The starting design was a 65-residue minibinder that lay with its first two helices against a bacterial YCII-related domain-containing protein.

Target sequence: MTHYLLSIYQPDGPPPSAEFLAPIMRDVEAVNAELRAAGAWVFAGGLHPPSTATVVRQKDDEMLMTDGPYVEGKEHIGGFTVIQAPDLDAALEWGRKLARATTLPIEVRPFQHGSFE

Starting binder: SDEEKAQQVRDLARMAVEKSRTDPEAREYYHRLFKLIARNQRRLGMEETAEIAEEAVREIERLMQ

Predicted starting complex, target first:
Amino acid sequence: MTHYLLSIYQPDGPPPSAEFLAPIMRDVEAVNAELRAAGAWVFAGGLHPPSTATVVRQKDDEMLMTDGPYVEGKEHIGGFTVIQAPDLDAALEWGRKLARATTLPIEVRPFQHGSFE
Amino acid sequence: SDEEKAQQVRDLARMAVEKSRTDPEAREYYHRLFKLIARNQRRLGMEETAEIAEEAVREIERLMQ
Repeated sequence: MTHYLLSIYQPDGPPPSAEFLAPIMRDVEAVNAELRAAGAWVFAGGLHPPSTATVVRQKDDEMLMTDGPYVEGKEHIGGFTVIQAPDLDAALEWGRKLARATTLPIEVRPFQHGSFE
Repeated sequence: SDEEKAQQVRDLARMAVEKSRTDPEAREYYHRLFKLIARNQRRLGMEETAEIAEEAVREIERLMQ
């Protein structure tokens, strides 16, 4: 079993209303229920917009903090689900289900060995 | 079902276009969102939802004139 990060990408900007998101979130929760029933679900989370991020760096003896995301772009990660699956093909099938539920692209990325030990 | 998903996307597009009429920041956001939705749905072979999203993009683009 390998762990995979399934990341949802969306445009920058103020989030849509709860009314807009509710049916999408119901479909996402149905996929989460399938993941749990399969023993594949590990954890998931939604992220606040990239405007809430802070980049912390070390420069000489000082800590530098820069508001905003590290990578500036038109799209950002909006949320994620960590799963376990036997191989990439199985993880991609979960990715397809989430892509359908969200209507948005899902990046499927494997964890390095030992990350969950 | 595919029909339920298409109706869901149609309802979302309607809400997005309506908000875009009165809110320029929402207009920019929904323009980008529905372009991404349309591209993603085309890649998945979901033609009806892709067409709905593309129509929403065209409606929002008219508001940008």

All structures and binding outcomes here were computed, not measured, so each verdict is a prediction.

The binder's first helix set L12 and M15 against the target's F20, while binder K5 and Q8 made polar contacts with target D27, and binder D2 formed a salt bridge with target R100. The second helix ran from the target's proline-rich loop, P11 to P16, past F20 to the T103–P105 loop, where binder N40 hydrogen-bonded to the backbone. Each mutant was compared with the baseline, meaning the best design up to that point.

The model suggested that L33F/L44I left affinity for the target lower than before. F33 kept the leucine's contacts with target P11 and F20 and added L104, but I44 no longer rested on target A99. Binder N40 also lost its hydrogen bond to target L104. Those losses may have outweighed the ring's extra reach, and the starting design remained the baseline.

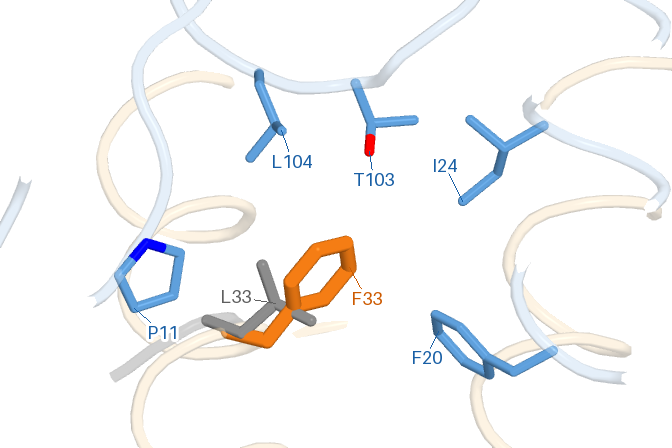
L33F near target P11, F20 and L104, with the old side chain in gray, the new one in orange and target residues in blue. Here and below, any dashes link polar atoms that lie close in one sampled model; only those that persist from model to model count as bonds in the text.

With Y30W/L36F, the binder's predicted hold on the target loosened. Both rings reached further, W30 adding target P16 and F36 adding target Y9, Q10 and P11. Meanwhile, binder Y29 and R32 lost contact with P11, so the added bulk may have displaced neighbors that already fitted.

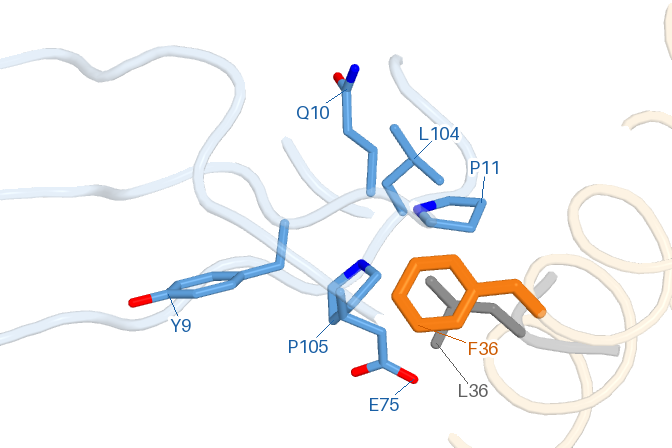
L36F beside target Y9, Q10, P11, E75, L104 and P105.

Modelling placed L33Y/L36E below the baseline. Y33 touched the same target residues as F33 had. E36 gave up the leucine's contacts with target L104 and P105 and brought a negative charge close to target E75. That repulsion was a plausible cause, though the glutamate was not tested alone.

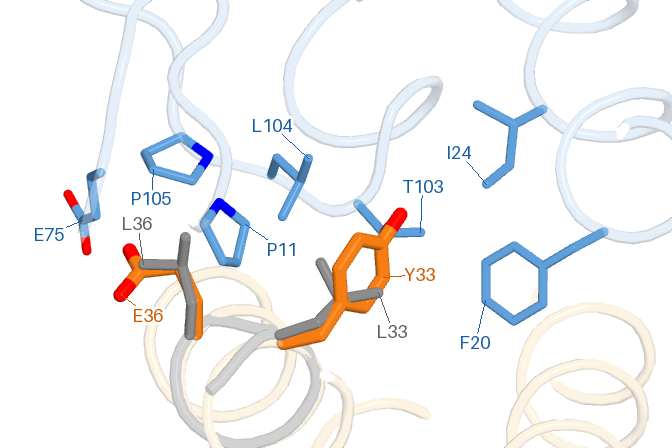
L33Y and L36E among target P11, F20, E75, L104 and P105.

For the T49S mutant, binding to the target probably improved. Neither side chain made steady contact with the target from this position in the third helix. Elsewhere, binder N40 gained a hydrogen bond to the backbone of target A99 and a contact with T103, and binder L44 reached target R100. The effect was presumably indirect, perhaps a small shift in how the helices settled. T49S became the baseline.

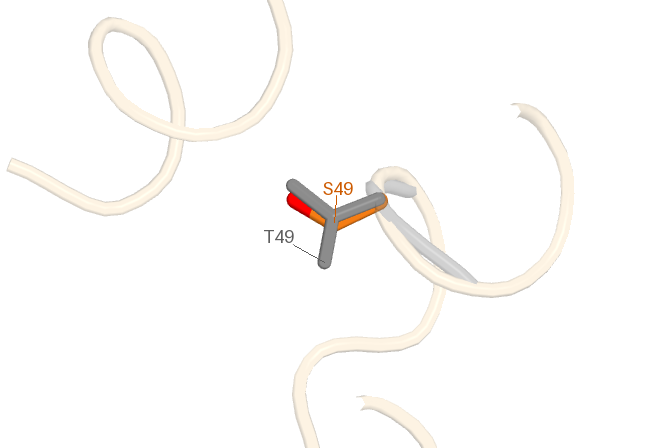
T49S, with no target residue close enough to be drawn.

When the binder took on M15I, its engagement with the target was predicted to be badly impaired. Isoleucine touched target E19 and F20 just as methionine had, while binder K5 lost a backbone hydrogen bond to target A101. These contacts hardly explained so large a drop, but a flexible, unbranched chain may have fitted against F20 better than one branching near the backbone.

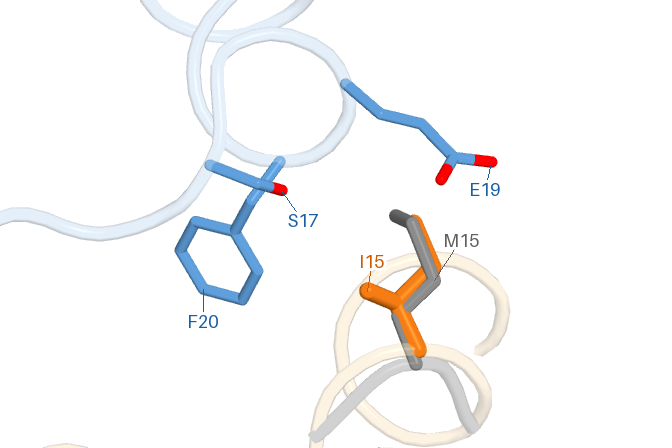
M15I next to target S17, E19 and F20.

Under Y29R/N40I, the modelled interface became much weaker. The tyrosine had lain along target P11, D12, G13 and P16, whereas arginine touched only P14. I40 stayed against the target's T103–P105 loop but, lacking an amide, could not hydrogen-bond to the backbone of A99, T103 or L104. Either loss could have been costly.

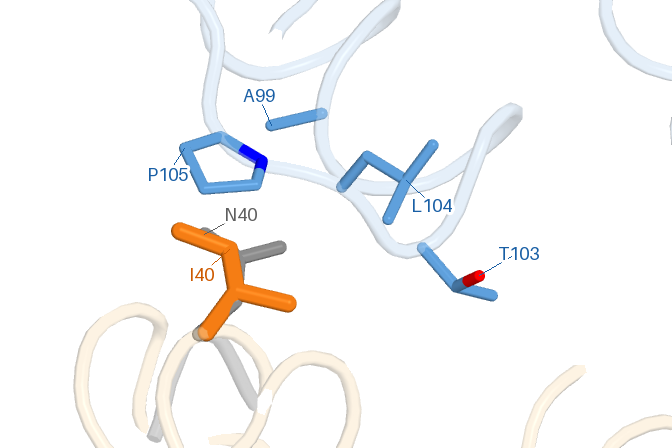
N40I beside target A99, T103, L104 and P105.

The model put affinity far lower than before for F34L/M46Q. The shorter L34 no longer reached target F20, and Q46 only grazed target R100, against which methionine had rested. Binder K5 also lost some contact with R100. The pair seemed to thin the nonpolar cover at both sites.

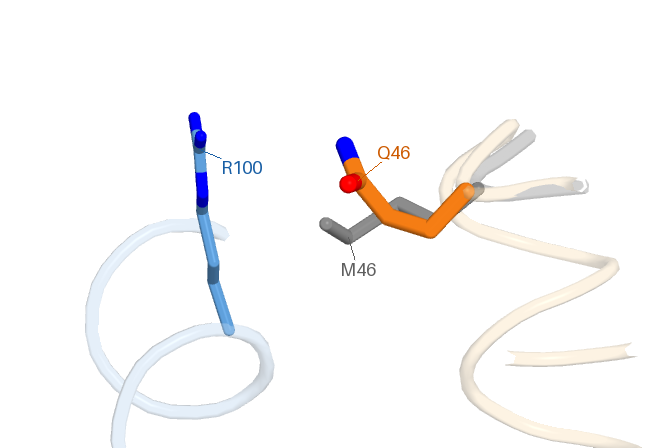
M46Q near target R100.

With E3P/L12M, the computed grip on the target tightened. M12 kept the contacts with target F20 and I24 and extended to T103, as a longer, flexible side chain could. Position 3 made no steady target contact before or after, although proline is often tolerated at the start of a helix. Binder K5 now sat near the like charge of target R100. Credit could not be divided between the changes, and both joined T49S in the baseline.

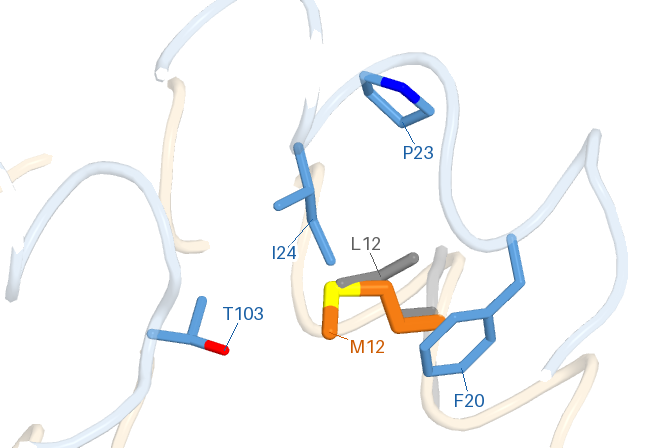
L12M among target F20, P23, I24 and T103.

M12F/S49L ranked far below the baseline in predicted binding. F12 kept target I24 and picked up P23 but lost F20 and T103, and binder M15 lost target E19. L49, like serine, stayed clear of the target. A rigid ring may have been unable to follow methionine's path, though an indirect effect from position 49 was also possible.

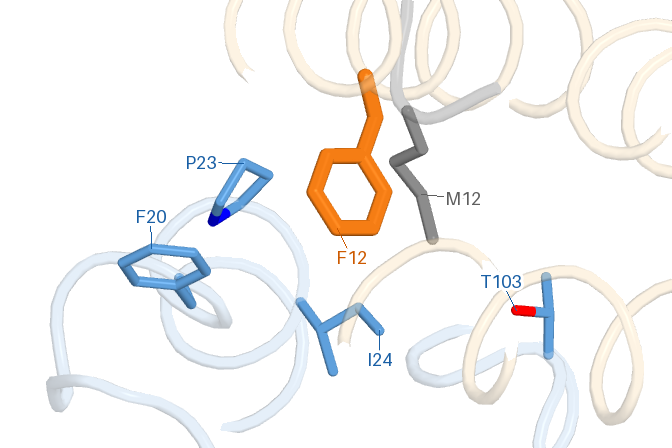
M12F with target F20, P23, I24 and T103.

For A16E/L44I, binding probably deteriorated sharply. E16 pressed against target F20, which alanine had only brushed, and binder F34 lost its contact with that ring. This time I44 kept target A99 and added R100. I would suspect the carboxylate crowding a hydrophobic patch, but both mutants containing L44I fared worse, so that change was not cleared.

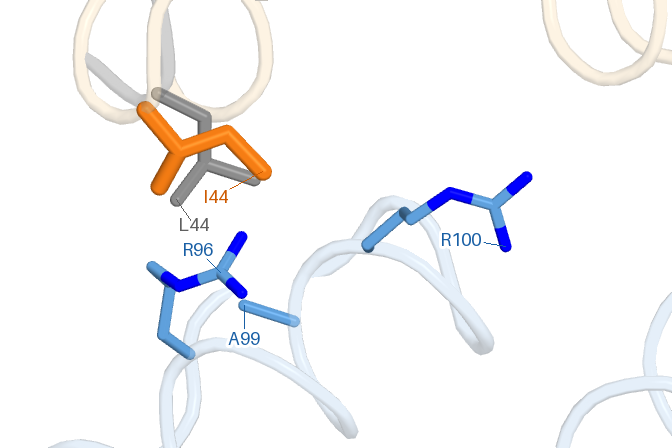
L44I near target R96, A99 and R100.

Once the binder carried M15I/L33E, its expected engagement was severely impaired. I15 still touched target E19 and F20, and E33 still touched target P11 and F20, now placing a charge between nonpolar rings. That looked unfavorable, but M15I had already caused a large drop alone, leaving the glutamate's share unknown.

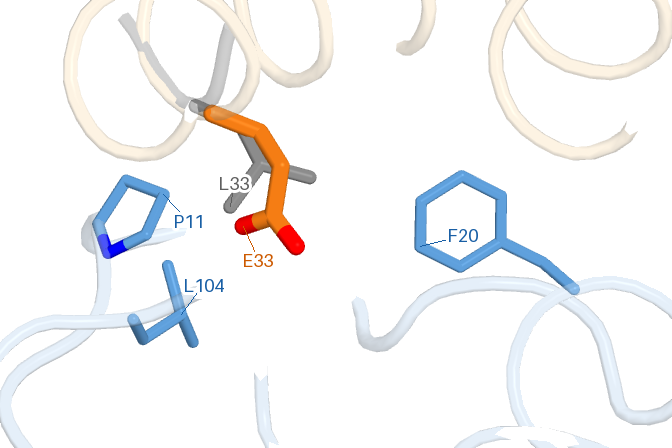
L33E beside target P11, F20 and L104.

Under A26K/Q41F, the predicted interface became stronger. Alanine had made no steady contact, whereas K26 lay against target P14 and hydrogen-bonded to the backbone of P15. F41 settled against target T103, which glutamine had hardly reached. These gains apparently outweighed the loss of hydrogen bonds from binder K5 to target A101 and from binder N40 to target L104. Both changes were carried forward, with neither tested alone.

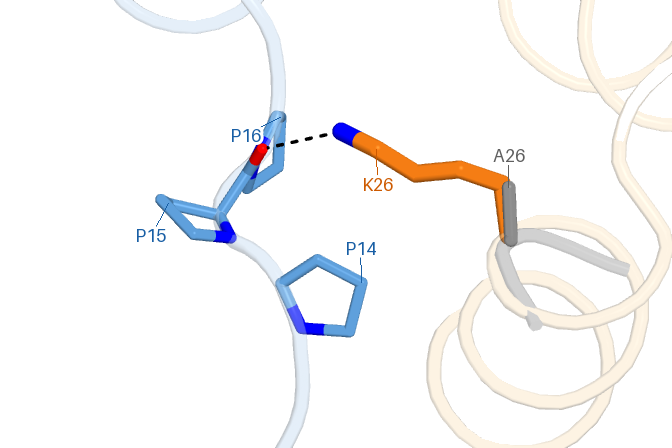
A26K alongside target P14, P15 and P16.

The model suggested that K26L/L44N lowered affinity. L26 still touched target P14 but had no amine to bond with the P15 backbone. N44 lost target R96 and barely reached A99, both of which leucine had contacted. The result was consistent with a need for a long hydrogen-bond donor at 26, a nonpolar side chain at 44, or both.

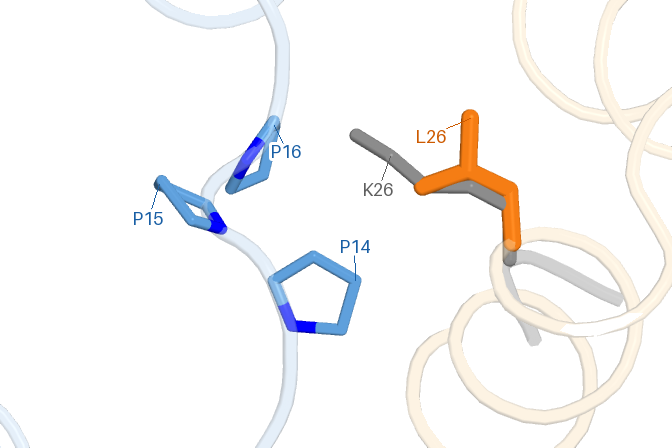
K26L by target P14, P15 and P16.

With L36F/I37E, the modelled hold loosened greatly. F36 added target Y9 and P105, and E37 gained a hydrogen bond to target T103, where isoleucine had made only nonpolar contact. However, binder L33 lost target L104 and binder N40 lost some contact with T103. One new bond may not have repaid the cost of partly burying a carboxylate, and the ring may again have disturbed its neighbors.

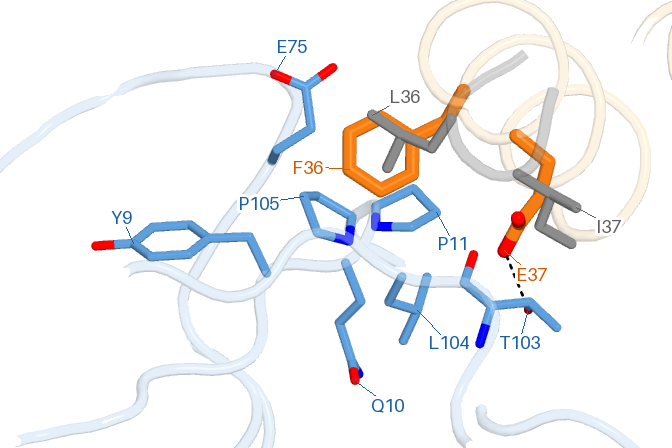
L36F and I37E among target Y9, Q10, P11, E75 and T103–P105.

The calculation placed K5L/E25D below the baseline. L5 still touched target R100 and removed the like charge beside it, but gave up the salt bridge to target D27 and the hydrogen bond to the R100 backbone. Binder Q8 also lost its hydrogen bonds to target P23 and D27, and the shorter D25 fell away from target P14. Lysine's polar contacts seemed worth some repulsion.

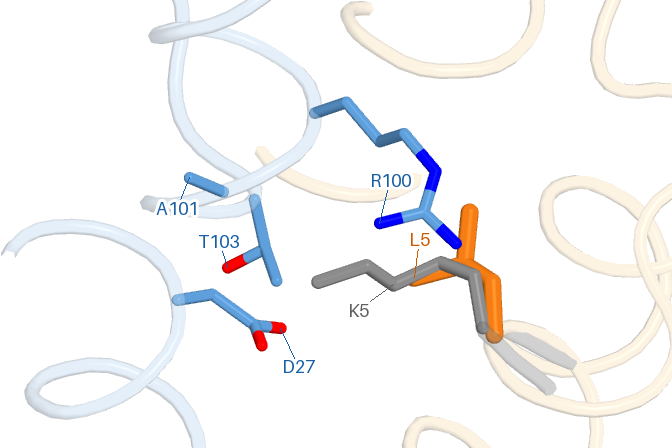
K5L near target D27, R100, A101 and T103.

For M15E/L33K, binding probably became far weaker. E15 hydrogen-bonded to target S17 and stayed against F20, but sat close to the like charge of target E19. K33 kept target P11 and F20 while losing L104, and binder K26 lost its bond to target P15. Charges on both sides of F20 likely suited it poorly.

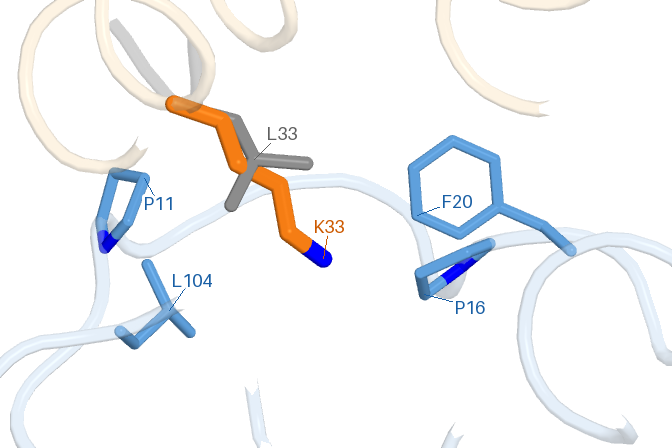
L33K with target P11, P16, F20 and L104.

When the binder took on N40D, its predicted engagement fell steeply. D40 lost the backbone hydrogen bonds to target A99 and T103 and touched only P105, while binder L33 and L36 both lost target L104. Aspartate is nearly the same shape as asparagine but cannot donate hydrogen bonds to backbone carbonyls. Since isoleucine could not either, this single change pointed to the amide as the essential feature.

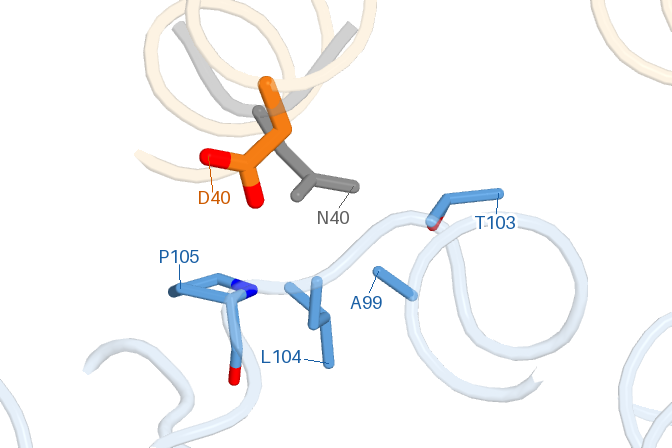
N40D beside target A99, T103, L104 and P105.

Under K5E/Q8I, the computed interface became much weaker. E5 turned the repulsion with target R100 into a salt bridge, but lost the bridge to target D27 and the bond to the R100 backbone. I8 could not replace glutamine's hydrogen bonds to target P23 and D27, and only skimmed P23. As with K5L/E25D, leaving D27 without these partners was a likely cost.

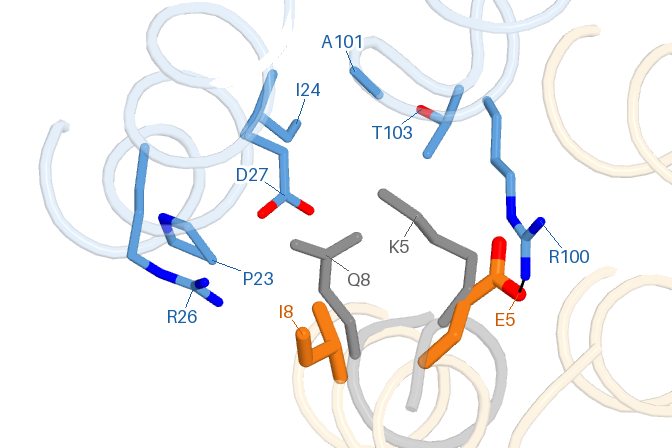
K5E and Q8I near target P23, I24, D27 and R100.

The best design overall was therefore E3P/L12M/A26K/Q41F/T49S. Its interface was predicted with confidence, and its computed binding was far better than that of the starting design.

Final binder: SDPEKAQQVRDMARMAVEKSRTDPEKREYYHRLFKLIARNFRRLGMEESAEIAEEAVREIERLMQ

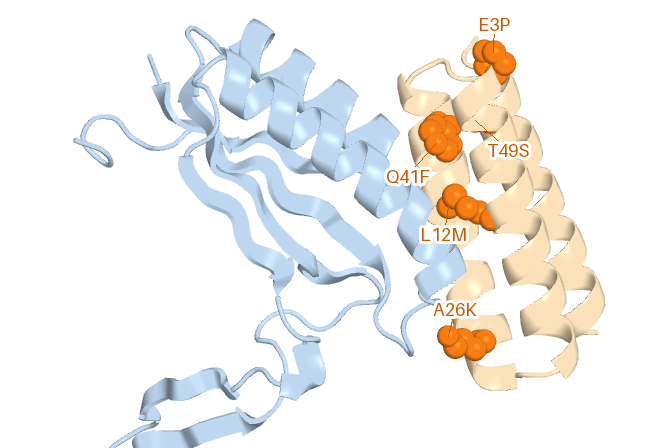
The final complex, with the target in pale blue, the binder in pale orange and the side chains that differ from the start as orange spheres.

Taken together, the predictions favored a close nonpolar fit around target F20, supplied by binder M12, M15, Y30, L33 and F34. Along the target's proline-rich loop they favored binder Y29 and a long donor such as K26. Around target R96–P105 they favored the amide of binder N40, surrounded by nonpolar L36, I37, F41, L44 and M46, and at target D27 they favored binder K5 and Q8. The firmest evidence was for M15, N40 and, away from the interface, S49, since only those positions were changed alone.

The predictions argued against charges pressed onto F20, acids beside target E19 or E75, isoleucine at binder position 15, larger rings at 12, 33 or 36, and any change that removed the hydrogen-bond donor at 40. Extra contacts tended to go with better predicted binding when they filled unused space and left the main anchors in place.